# Changing a nanobody against RecR

The starting design is a 114-residue nanobody set against the recombination protein RecR from Chloroflexota.

Target: MSSNNQVSISSIITELIGHLGQLPGIGPKTAERLAFHIIKAPESKIIELSKSLEKSKQMLTFCKICFIVTENDPCSICTNEYRDKSVLCIVHDSIDAYAIENTNSYTGTYHILNGSISPINGIGPQELTISNLIERINKSTPKEIIIATNPTIEGDATSTYIINQITNNEIKISRLAIGIPIGGDLDYTDNKTLTQAFNSRQSIR

Starting nanobody: QVQLVESGGGLVQAGGSLRLSCAASGSIFNVIWEGWYRQAPGKQRELVAAIAASGRITYADSVKGRFTLSRDNAKNTVYLQMNSLKPEDTAVYYCNVMAEESYWGQGTQVTVSS

Backbone model:
Amino acid sequence: MSSNNQVSISSIITELIGHLGQLPGIGPKTAERLAFHIIKAPESKIIELSKSLEKSKQMLTFCKICFIVTENDPCSICTNEYRDKSVLCIVHDSIDAYAIENTNSYTGTYHILNGSISPINGIGPQELTISNLIERINKSTPKEIIIATNPTIEGDATSTYIINQITNNEIKISRLAIGIPIGGDLDYTDNKTLTQAFNSRQSIR
Amino acid sequence: QVQLVESGGGLVQAGGSLRLSCAASGSIFNVIWEGWYRQAPGKQRELVAAIAASGRITYADSVKGRFTLSRDNAKNTVYLQMNSLKPEDTAVYYCNVMAEESYWGQGTQVTVSS
């Protein structure tokens, strides 16, 4: 068992680990586990994954009206005549809009900001779709605007800026409620969520 | 045209204190935040501290507990009190007001000697 049997780590394996580790939420150990899973998986499964990655970059675009990630521009929500165009829901990202869609409880339309105002990252309103949103609001004059931005410092900064740009006082502006999860226990609810639920408590009488 | 005028930079020994101030020459509408960024040689500009229109203050982790941002509404001036200064705090400090566009001061040098 001399050094002639010693095997070096392949640069191909290292490169794959590196690419996976660049994804948000994937640390070095997770990237390694995913890489070796991919290496061991049936080739046909991995070829289909690769094709899906390429297709997502080639076939997806952003709706020119609401900026949702979509195959068709304008998107199927904006072109649907049965949607209530008088209600407009503002979200940070397409994933948030699709999460609301999956509830099957919302029949209005969306506007996707594609991010949030962030002092830490130096991201101001010009880097988001806010000017398009304000132009859309002035043209369509919705009856209600629903703020579905995240309840964070960045989300609050973003929503405050947008609200200040809306000069029509007849438009109802509402926000998604923050509360205890349905079926959840108080003692398992994180401190920030519990604080917001307490501060936003509703009167019964 | 609104100008941001910075003052208070300089040379200080480690452990010392400085107070930066930034005054705006006029009104800026729909301010999102006001505060300070810094840029050390060879590094990207980074947030130091900012106060949002709501009054909420954000600090970079590296300065929490040592720096204090405050605002004097009567003087239309933002202050950065820098205590327990370290050589790592050496940078050009820029006053910033973010609204629809970003407004920046000329920068003031802060140098912390060991």
């Amino acid at each position: 068992m001399s050094s002639n049997n010693q095997v070096s780590i392949s640069s191909i394996i290292t490169e794959l680990i590196g690419h996976l580790g660049q994804l948000p939420g994937i640390g070095p150990k997770t990237a390694e586990r995913l890489a070796f899973h991919i290496i061991k998986a049936p080739e046909s499964k991995i070829i289909e994954l690769s094709k899906s990655l390429e297709k997502s970059k080639q076939m997806l675009t952003f709706c020119k009206i609401c900026f949702i990630v979509t195959e068709n521009d304008p998107c199927s929500i904006c072109t649907n005549e049965y949607r209530d165009k008088s209600v407009l829901c503002i979200v940070h990202d397409s994933i948030d809009a699709y999460a609301i869609e999956n509830t099957n409880s919302y029949t209005g339309t969306y506007h996707i900001l594609n991010g949030s105002i962030s002092p830490i990252n130096g991201i101001g309103p010009q880097e988001l779709t806010i000017s398009n949103l304000i132009e859309r609001i002035n043209k369509s004059t919705p009856k209600e605007i629903i703020i579905a931005t995240n309840p964070t410092i960045e989300g609050d900064a973003t929503s405050t800026y947008i609200i200040n740009q809306i000069t029509n006082n007849e438009i109802k502006i509402s926000r998604l409620a923050i509360g205890i999860p349905i079926g959840g226990d108080l003692d398992y609810t994180d401190n920030k969520t519990l604080t917001q639920a307490f501060n936003s408590r509703q009167s019964i009488r | 045209q609104v100008q941001l005028v910075e003052s208070g930079g300089g040379l200080v020994q480690a452990g010392g204190s400085l107070r930066l101030s930034c005054a705006a020459s006029g009104s800026i509408f729909n301010v999102i935040w006001e505060g300070w960024y810094r840029q050390a040689p060879g590094k990207q500009r980074e947030l130091v501290a900012a106060i949002a229109a709501s009054g909420r203050i954000t600090y970079a982790d590296s300065v929490k507990g040592r720096f204090t941002l405050s605002r004097d509404n009567a003087k239309n001036t933002v202050y950065l009190q820098m205590n327990s200064l370290k050589p790592e705090d050496t940078a050009v400090y820029y006053c910033n007001v973010m609204a629809e566009e970003s407004y920046w001061g000329q920068g003031t040098q802060v140098t912390v000697s060991s």

Numbering is sequential along each chain, rather than by an antibody scheme. All structures and outcomes here are computed predictions, not measurements.

In CDR1, the binder's Ile32 rests against target Ile117, Pro125 and Tyr161, while Trp33 covers target residues 117–119. Framework Tyr37 hydrogen-bonds to the backbone of target Pro119, and Leu47 touches Pro119 and Ile120. In CDR2, Arg56 lies along target Ile153 and forms a salt bridge with Asp156, while Thr58 meets Ile120. Met98 in CDR3 contacts target Gly124 and Pro125.

Each trial modifies the baseline, the best design so far. Changes are always to the binder.

## Trial 1: Ile28Leu/Thr58Ile

What happens with leucine in CDR1 and isoleucine in CDR2?

Result: The pair scores level with the baseline and is set aside. Neither residue at 28 steadily contacts the target. Position 58 trades target Ile120 for Ile153, one hydrophobic partner for another, and binder Arg56 comes near the like-charged target Lys192.

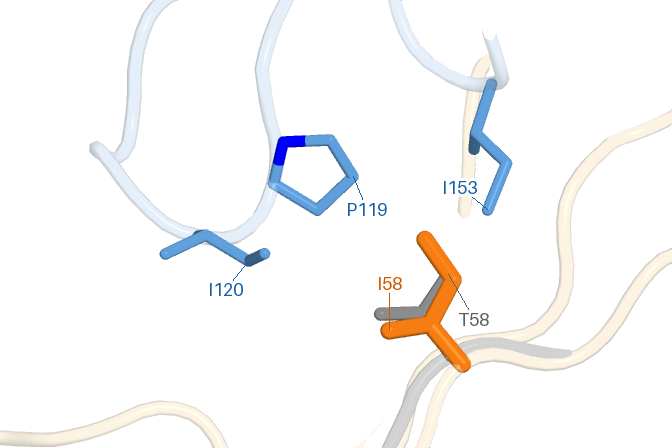
Thr58Ile near target Pro119, Ile120 and Ile153, with the old side chain gray, the new one orange and target residues blue. These views use one predicted model apiece and draw its polar contacts as dashes; the description keeps to bonds found in a majority of the models.

## Trial 2: Thr58Tyr

How does an aromatic side chain fare at 58?

Result: Predicted affinity is essentially unchanged, and the baseline stays. Tyr58 leaves target Ile120, meets Ile153 and hydrogen-bonds to Asp156. As the pose shifts, binder Glu100 gains a hydrogen bond to target Tyr161, but Met98 loses target Pro125. These gains and losses may cancel.

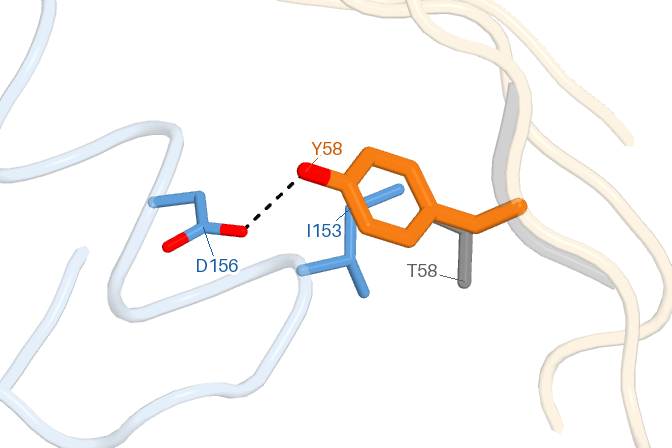
Thr58Tyr near target Ile153 and Asp156, with the old binder laid onto the new pose.

## Trial 3: Thr58Leu

What about leucine at the same position?

Result: It scores about the same and is not kept. Leucine touches target Ile120 just as threonine does, suggesting that this contact does not need threonine's hydroxyl.

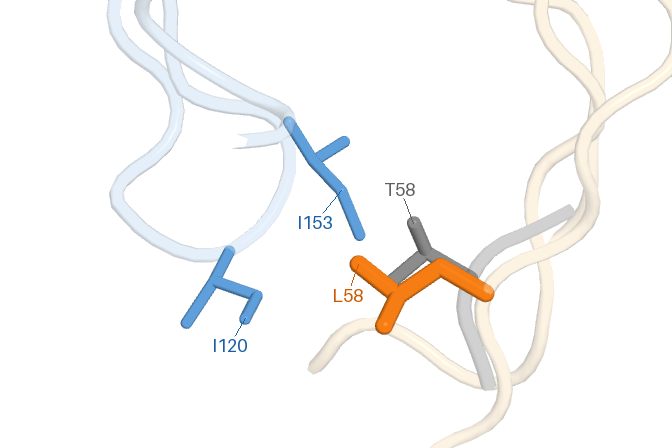
Thr58Leu beside target Ile120 and Ile153.

## Trial 4: Glu100Tyr

What does tyrosine do in place of this CDR3 acid?

Result: The change is computed to be unfavorable and is dropped. Glu100 only grazes target Pro125, Gln126 and Tyr161, yet the variant cannot be placed reliably. The ring's bulk or the lost charge could be responsible.

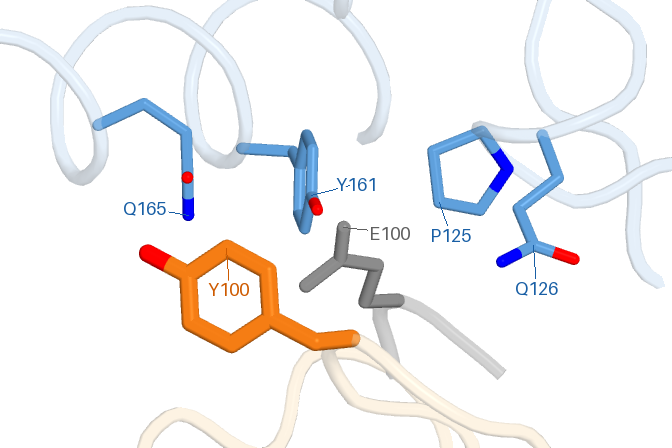
Glu100Tyr overlaid on the earlier pose, near target Pro125, Gln126 and Tyr161.

## Trial 5: Glu100Leu/Glu101Arg

What follows from replacing both CDR3 glutamates?

Result: Predicted affinity decreases sharply, so the baseline stands. Glu101, like Glu100, only brushes target Gln126, but no dependable pose remains. The loop may prefer negative charge, though the two changes cannot be separated.

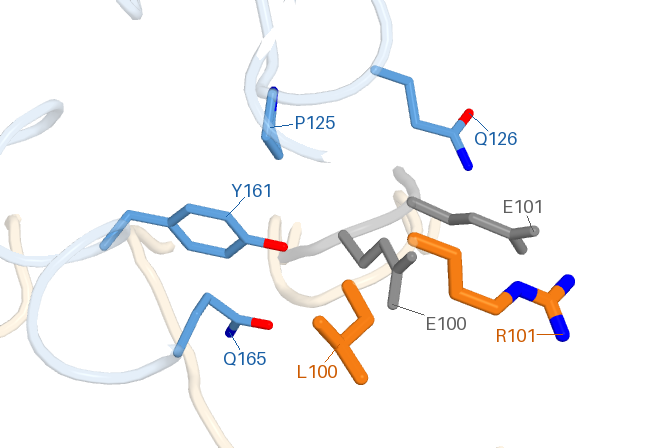
Glu100Leu/Glu101Arg overlaid on the earlier pose, near target Pro125, Gln126 and Tyr161.

## Trial 6: Ala50Pro/Met98Phe/Ala99Ile

How does proline in CDR2 combine with two larger CDR3 residues?

Result: This variant scores below the baseline and is discarded. Originally Ala50 skims target Pro119, Met98 lies against Gly124 and Pro125, and Ala99 lightly touches Pro125 and Tyr161. The new pose is uncertain. Proline could strain the backbone, or the larger side chains could crowd the interface.

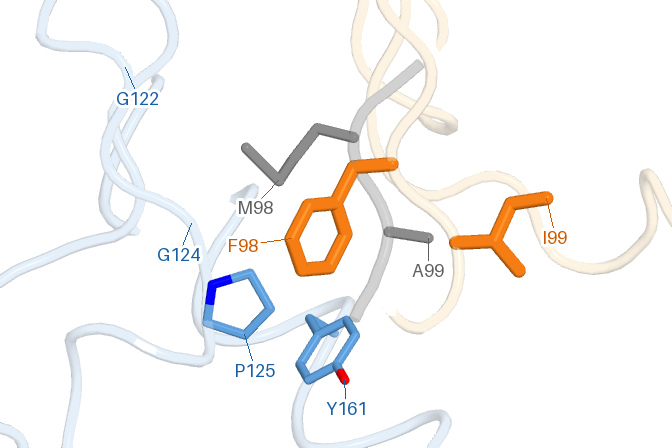
Met98Phe/Ala99Ile overlaid on the earlier pose, near target Gly124, Pro125 and Tyr161.

## Trial 7: Arg56Lys/Thr58Val

What is the effect of two conservative CDR2 changes?

Result: They are computed to be neutral and are not adopted. Lys56 keeps the salt bridge to target Asp156 but loses arginine's contact with Ile153. Val58 leaves Ile120 and only grazes Ile153. Either positive side chain appears able to serve Asp156.

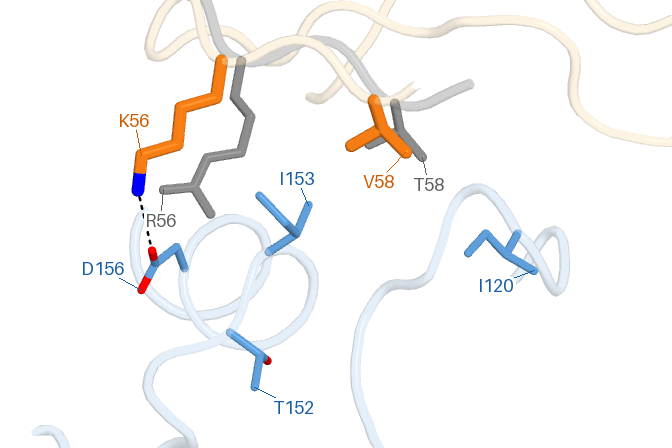
Arg56Lys/Thr58Val among target Ile120, Ile153 and Asp156.

## Trial 8: Ala52Leu/Glu100Asp

What comes of a longer side chain in CDR2 and a shorter acid in CDR3?

Result: Predicted affinity increases, and this becomes the baseline. Ala52 has no lasting contact, whereas Leu52 reaches the nonpolar target residues Pro119 and Ile153. Asp100 turns glutamate's glancing contacts into a backbone hydrogen bond with target Gln126 and a hydrogen bond with Tyr161. Either change could explain the gain, which comes despite binder Arg56 approaching target Lys192.

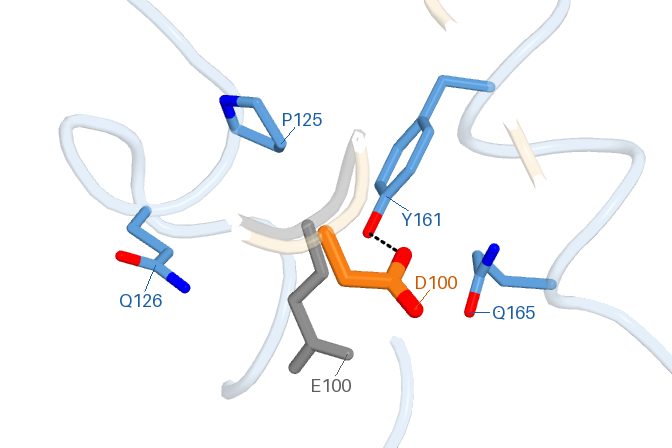
Glu100Asp near target Pro125, Gln126 and Tyr161.

## Trial 9: Trp33Gln/Asp100Tyr/Glu101Leu

What happens when the CDR1 tryptophan and both CDR3 acids are replaced?

Result: The variant scores far below the baseline and is dropped. No trustworthy pose emerges. In the baseline, Trp33 spans target Ile117, Ser118, Pro119 and Ile123, a surface glutamine probably cannot cover. Asp100, with its hydrogen bonds, and Glu101, at the edge of target Gln126, are also replaced, so no single cause can be assigned.

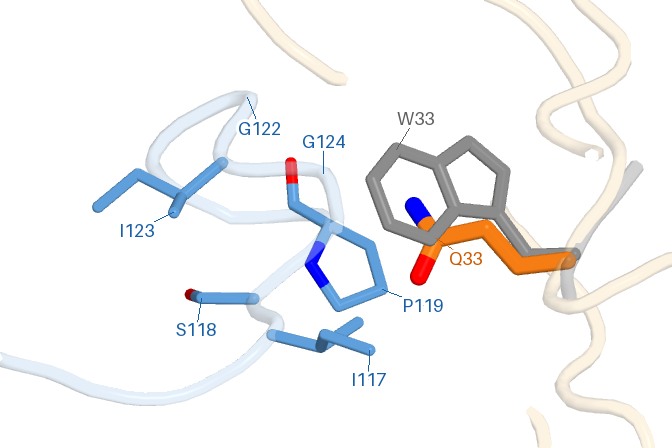
Trp33Gln overlaid on the earlier pose, near target Ile117, Ser118, Pro119 and Ile123.

## Trial 10: Asn30Gln

What does a longer amide do in CDR1?

Result: Predicted affinity holds steady, and Asn30 stays. Both amides merely brush target Gln165. The pose shifts: binder Ile32 gains target Ala157, while Trp33 exchanges Ile117, Ser118 and Ile123 for Ile153 and Glu154, with no net benefit.

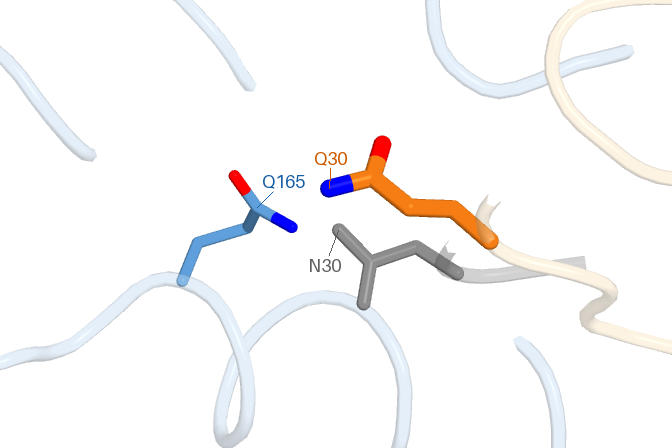
Asn30Gln beside target Gln165.

## Trial 11: Thr58Gly

What if position 58 has no side chain?

Result: This is computed to be strongly unfavorable and is not kept. Gly58 loses target Ile120 and scarcely reaches Ile153. In the shifted pose, binder Trp33 loses target Ile123, Leu52 trades Pro119 for Ala157, and Arg56 moves away from Lys192. Val58 also makes little contact, with no penalty in its trial, so glycine's flexibility may be the larger problem.

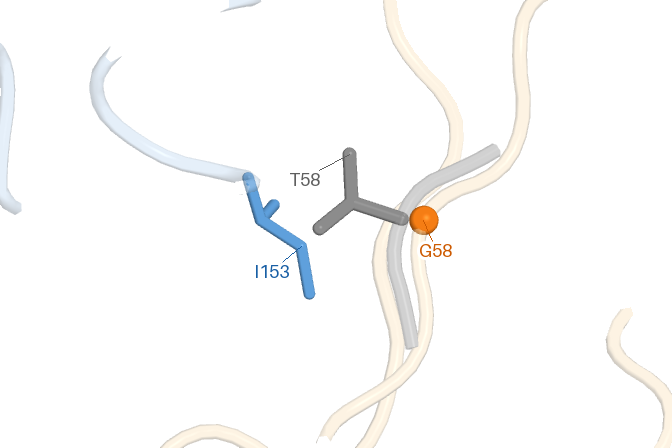
Thr58Gly near target Ile153, with the old binder laid onto the new pose.

## Trial 12: Met98Gln

How does a polar residue of similar length fare at this CDR3 position?

Result: Gln98 scores above the baseline and is carried forward. Like methionine, it rests against target Gly124 and Pro125. Meanwhile binder Thr58 gains target Pro119 and Leu52 loses it. These contacts do not clearly explain the improvement.

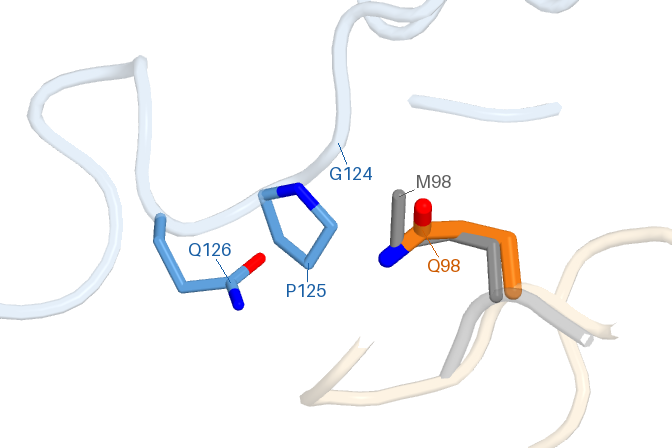
Met98Gln beside target Gly124, Pro125 and Gln126.

## Trial 13: Asn30His/Thr58Trp

What do rings at 30 in CDR1 and 58 in CDR2 bring?

Result: Predicted affinity decreases, and the baseline remains. His30 grazes target Tyr161 and Gln165, where Asn30 now has no stable contact. Trp58 meets target Ile120 and Ile153 instead of Pro119, which binder Ala50 also loses. Tryptophan may be too large here, though histidine could contribute.

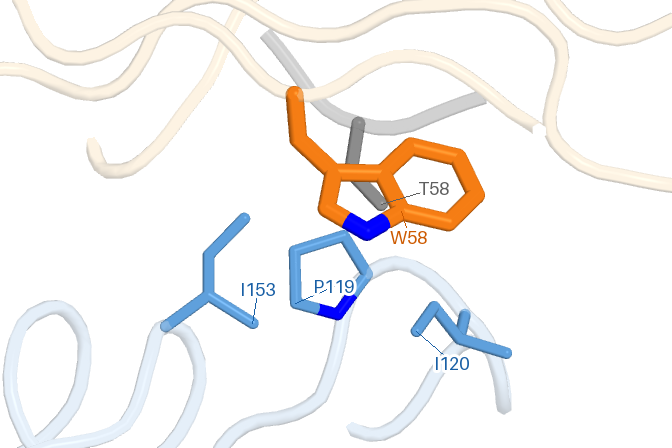
Thr58Trp among target Pro119, Ile120 and Ile153.

## Trial 14: Asn30Gly

What if the side chain at 30 is removed?

Result: The variant scores on a par with the baseline and is set aside. Neither residue holds a target contact, which may explain the tolerance. Binder Trp33 gains target Gly122, while Asp100 loses its backbone hydrogen bond with target Gln126.

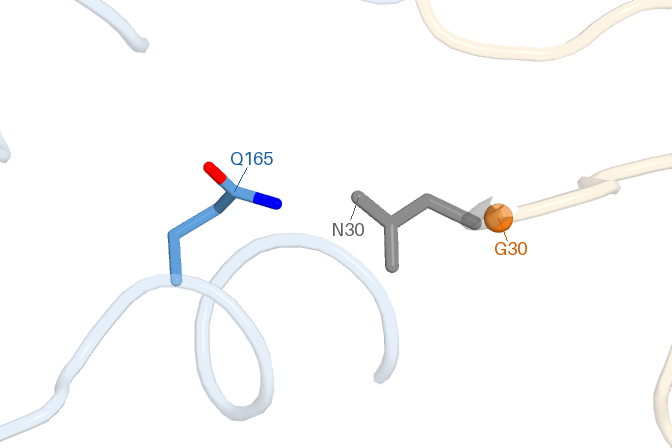
Asn30Gly near target Gln165.

## Trial 15: Ala53Phe/Ser54Asn/Gln98Glu

How do two larger CDR2 residues combine with an added CDR3 acid?

Result: The combination is computed to be favorable and becomes the baseline. Ala53 and Ser54 have no steady partners, but Phe53 lies against Ala157, Thr160 and Tyr161 on a target helix, and Asn54 also meets Ala157. Binder Trp33 gains target Gly122 and Gly124, and Leu52 regains Pro119. Glu98 gives up glutamine's contacts, and Asp100 loses both hydrogen bonds. Covering the helix with an aromatic ring plausibly outweighs these losses, but no change is tested alone.

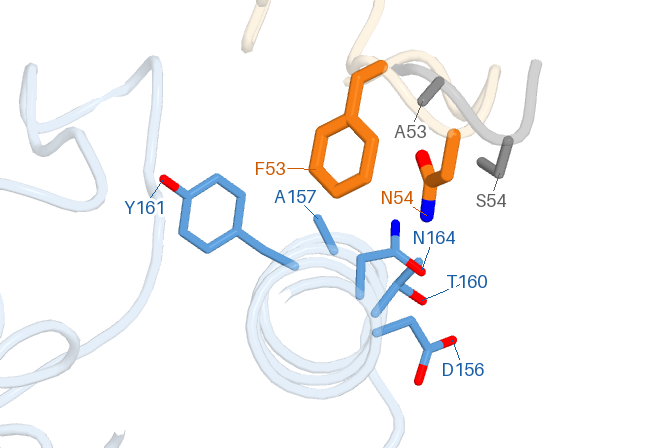
Ala53Phe/Ser54Asn near target Ala157, Thr160 and Tyr161.

## The final design

The best design comes from trial 15 and carries Ala52Leu/Ala53Phe/Ser54Asn/Met98Glu/Glu100Asp. It scores far above the start, with a confidently predicted interface.

Final nanobody: QVQLVESGGGLVQAGGSLRLSCAASGSIFNVIWEGWYRQAPGKQRELVAAILFNGRITYADSVKGRFTLSRDNAKNTVYLQMNSLKPEDTAVYYCNVEADESYWGQGTQVTVSS

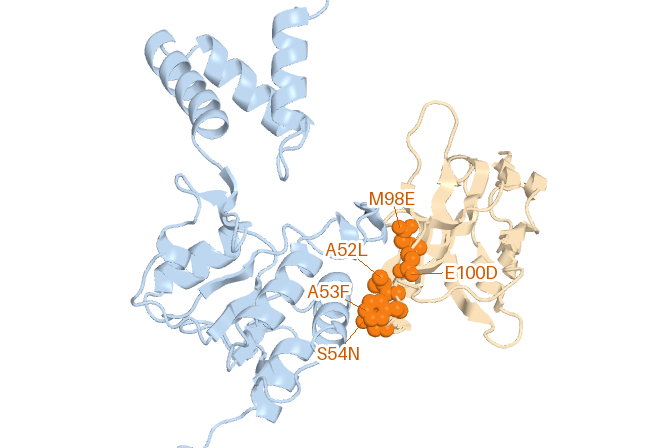
The final complex, with the target pale blue, the binder pale orange and side chains that differ from the start as orange spheres.

## What this target wants from a binder

The predictions favor covering two largely nonpolar patches. Around target residues 117–125, the binder uses the broad ring of Trp33, the hydrophobic Ile32, Leu47 and Ala50, and Tyr37's hydrogen bond to the Pro119 backbone. Along the target helix from Ile153 to Tyr161, it uses aliphatic Leu52, aromatic Phe53 and the small amide Asn54, with a positive residue at 56 for target Asp156.

Binder position 58 accepts several side chains, but glycine, and possibly tryptophan, is best avoided. Position 30 tolerates glutamine or glycine. In CDR3, the predictions favor a polar residue at 98 and an acid at 100, although neither keeps a steady contact in the final design. Every variant with a large hydrophobic or aromatic replacement at these two positions scores lower and loses a reliable pose, though only Glu100Tyr is tested alone.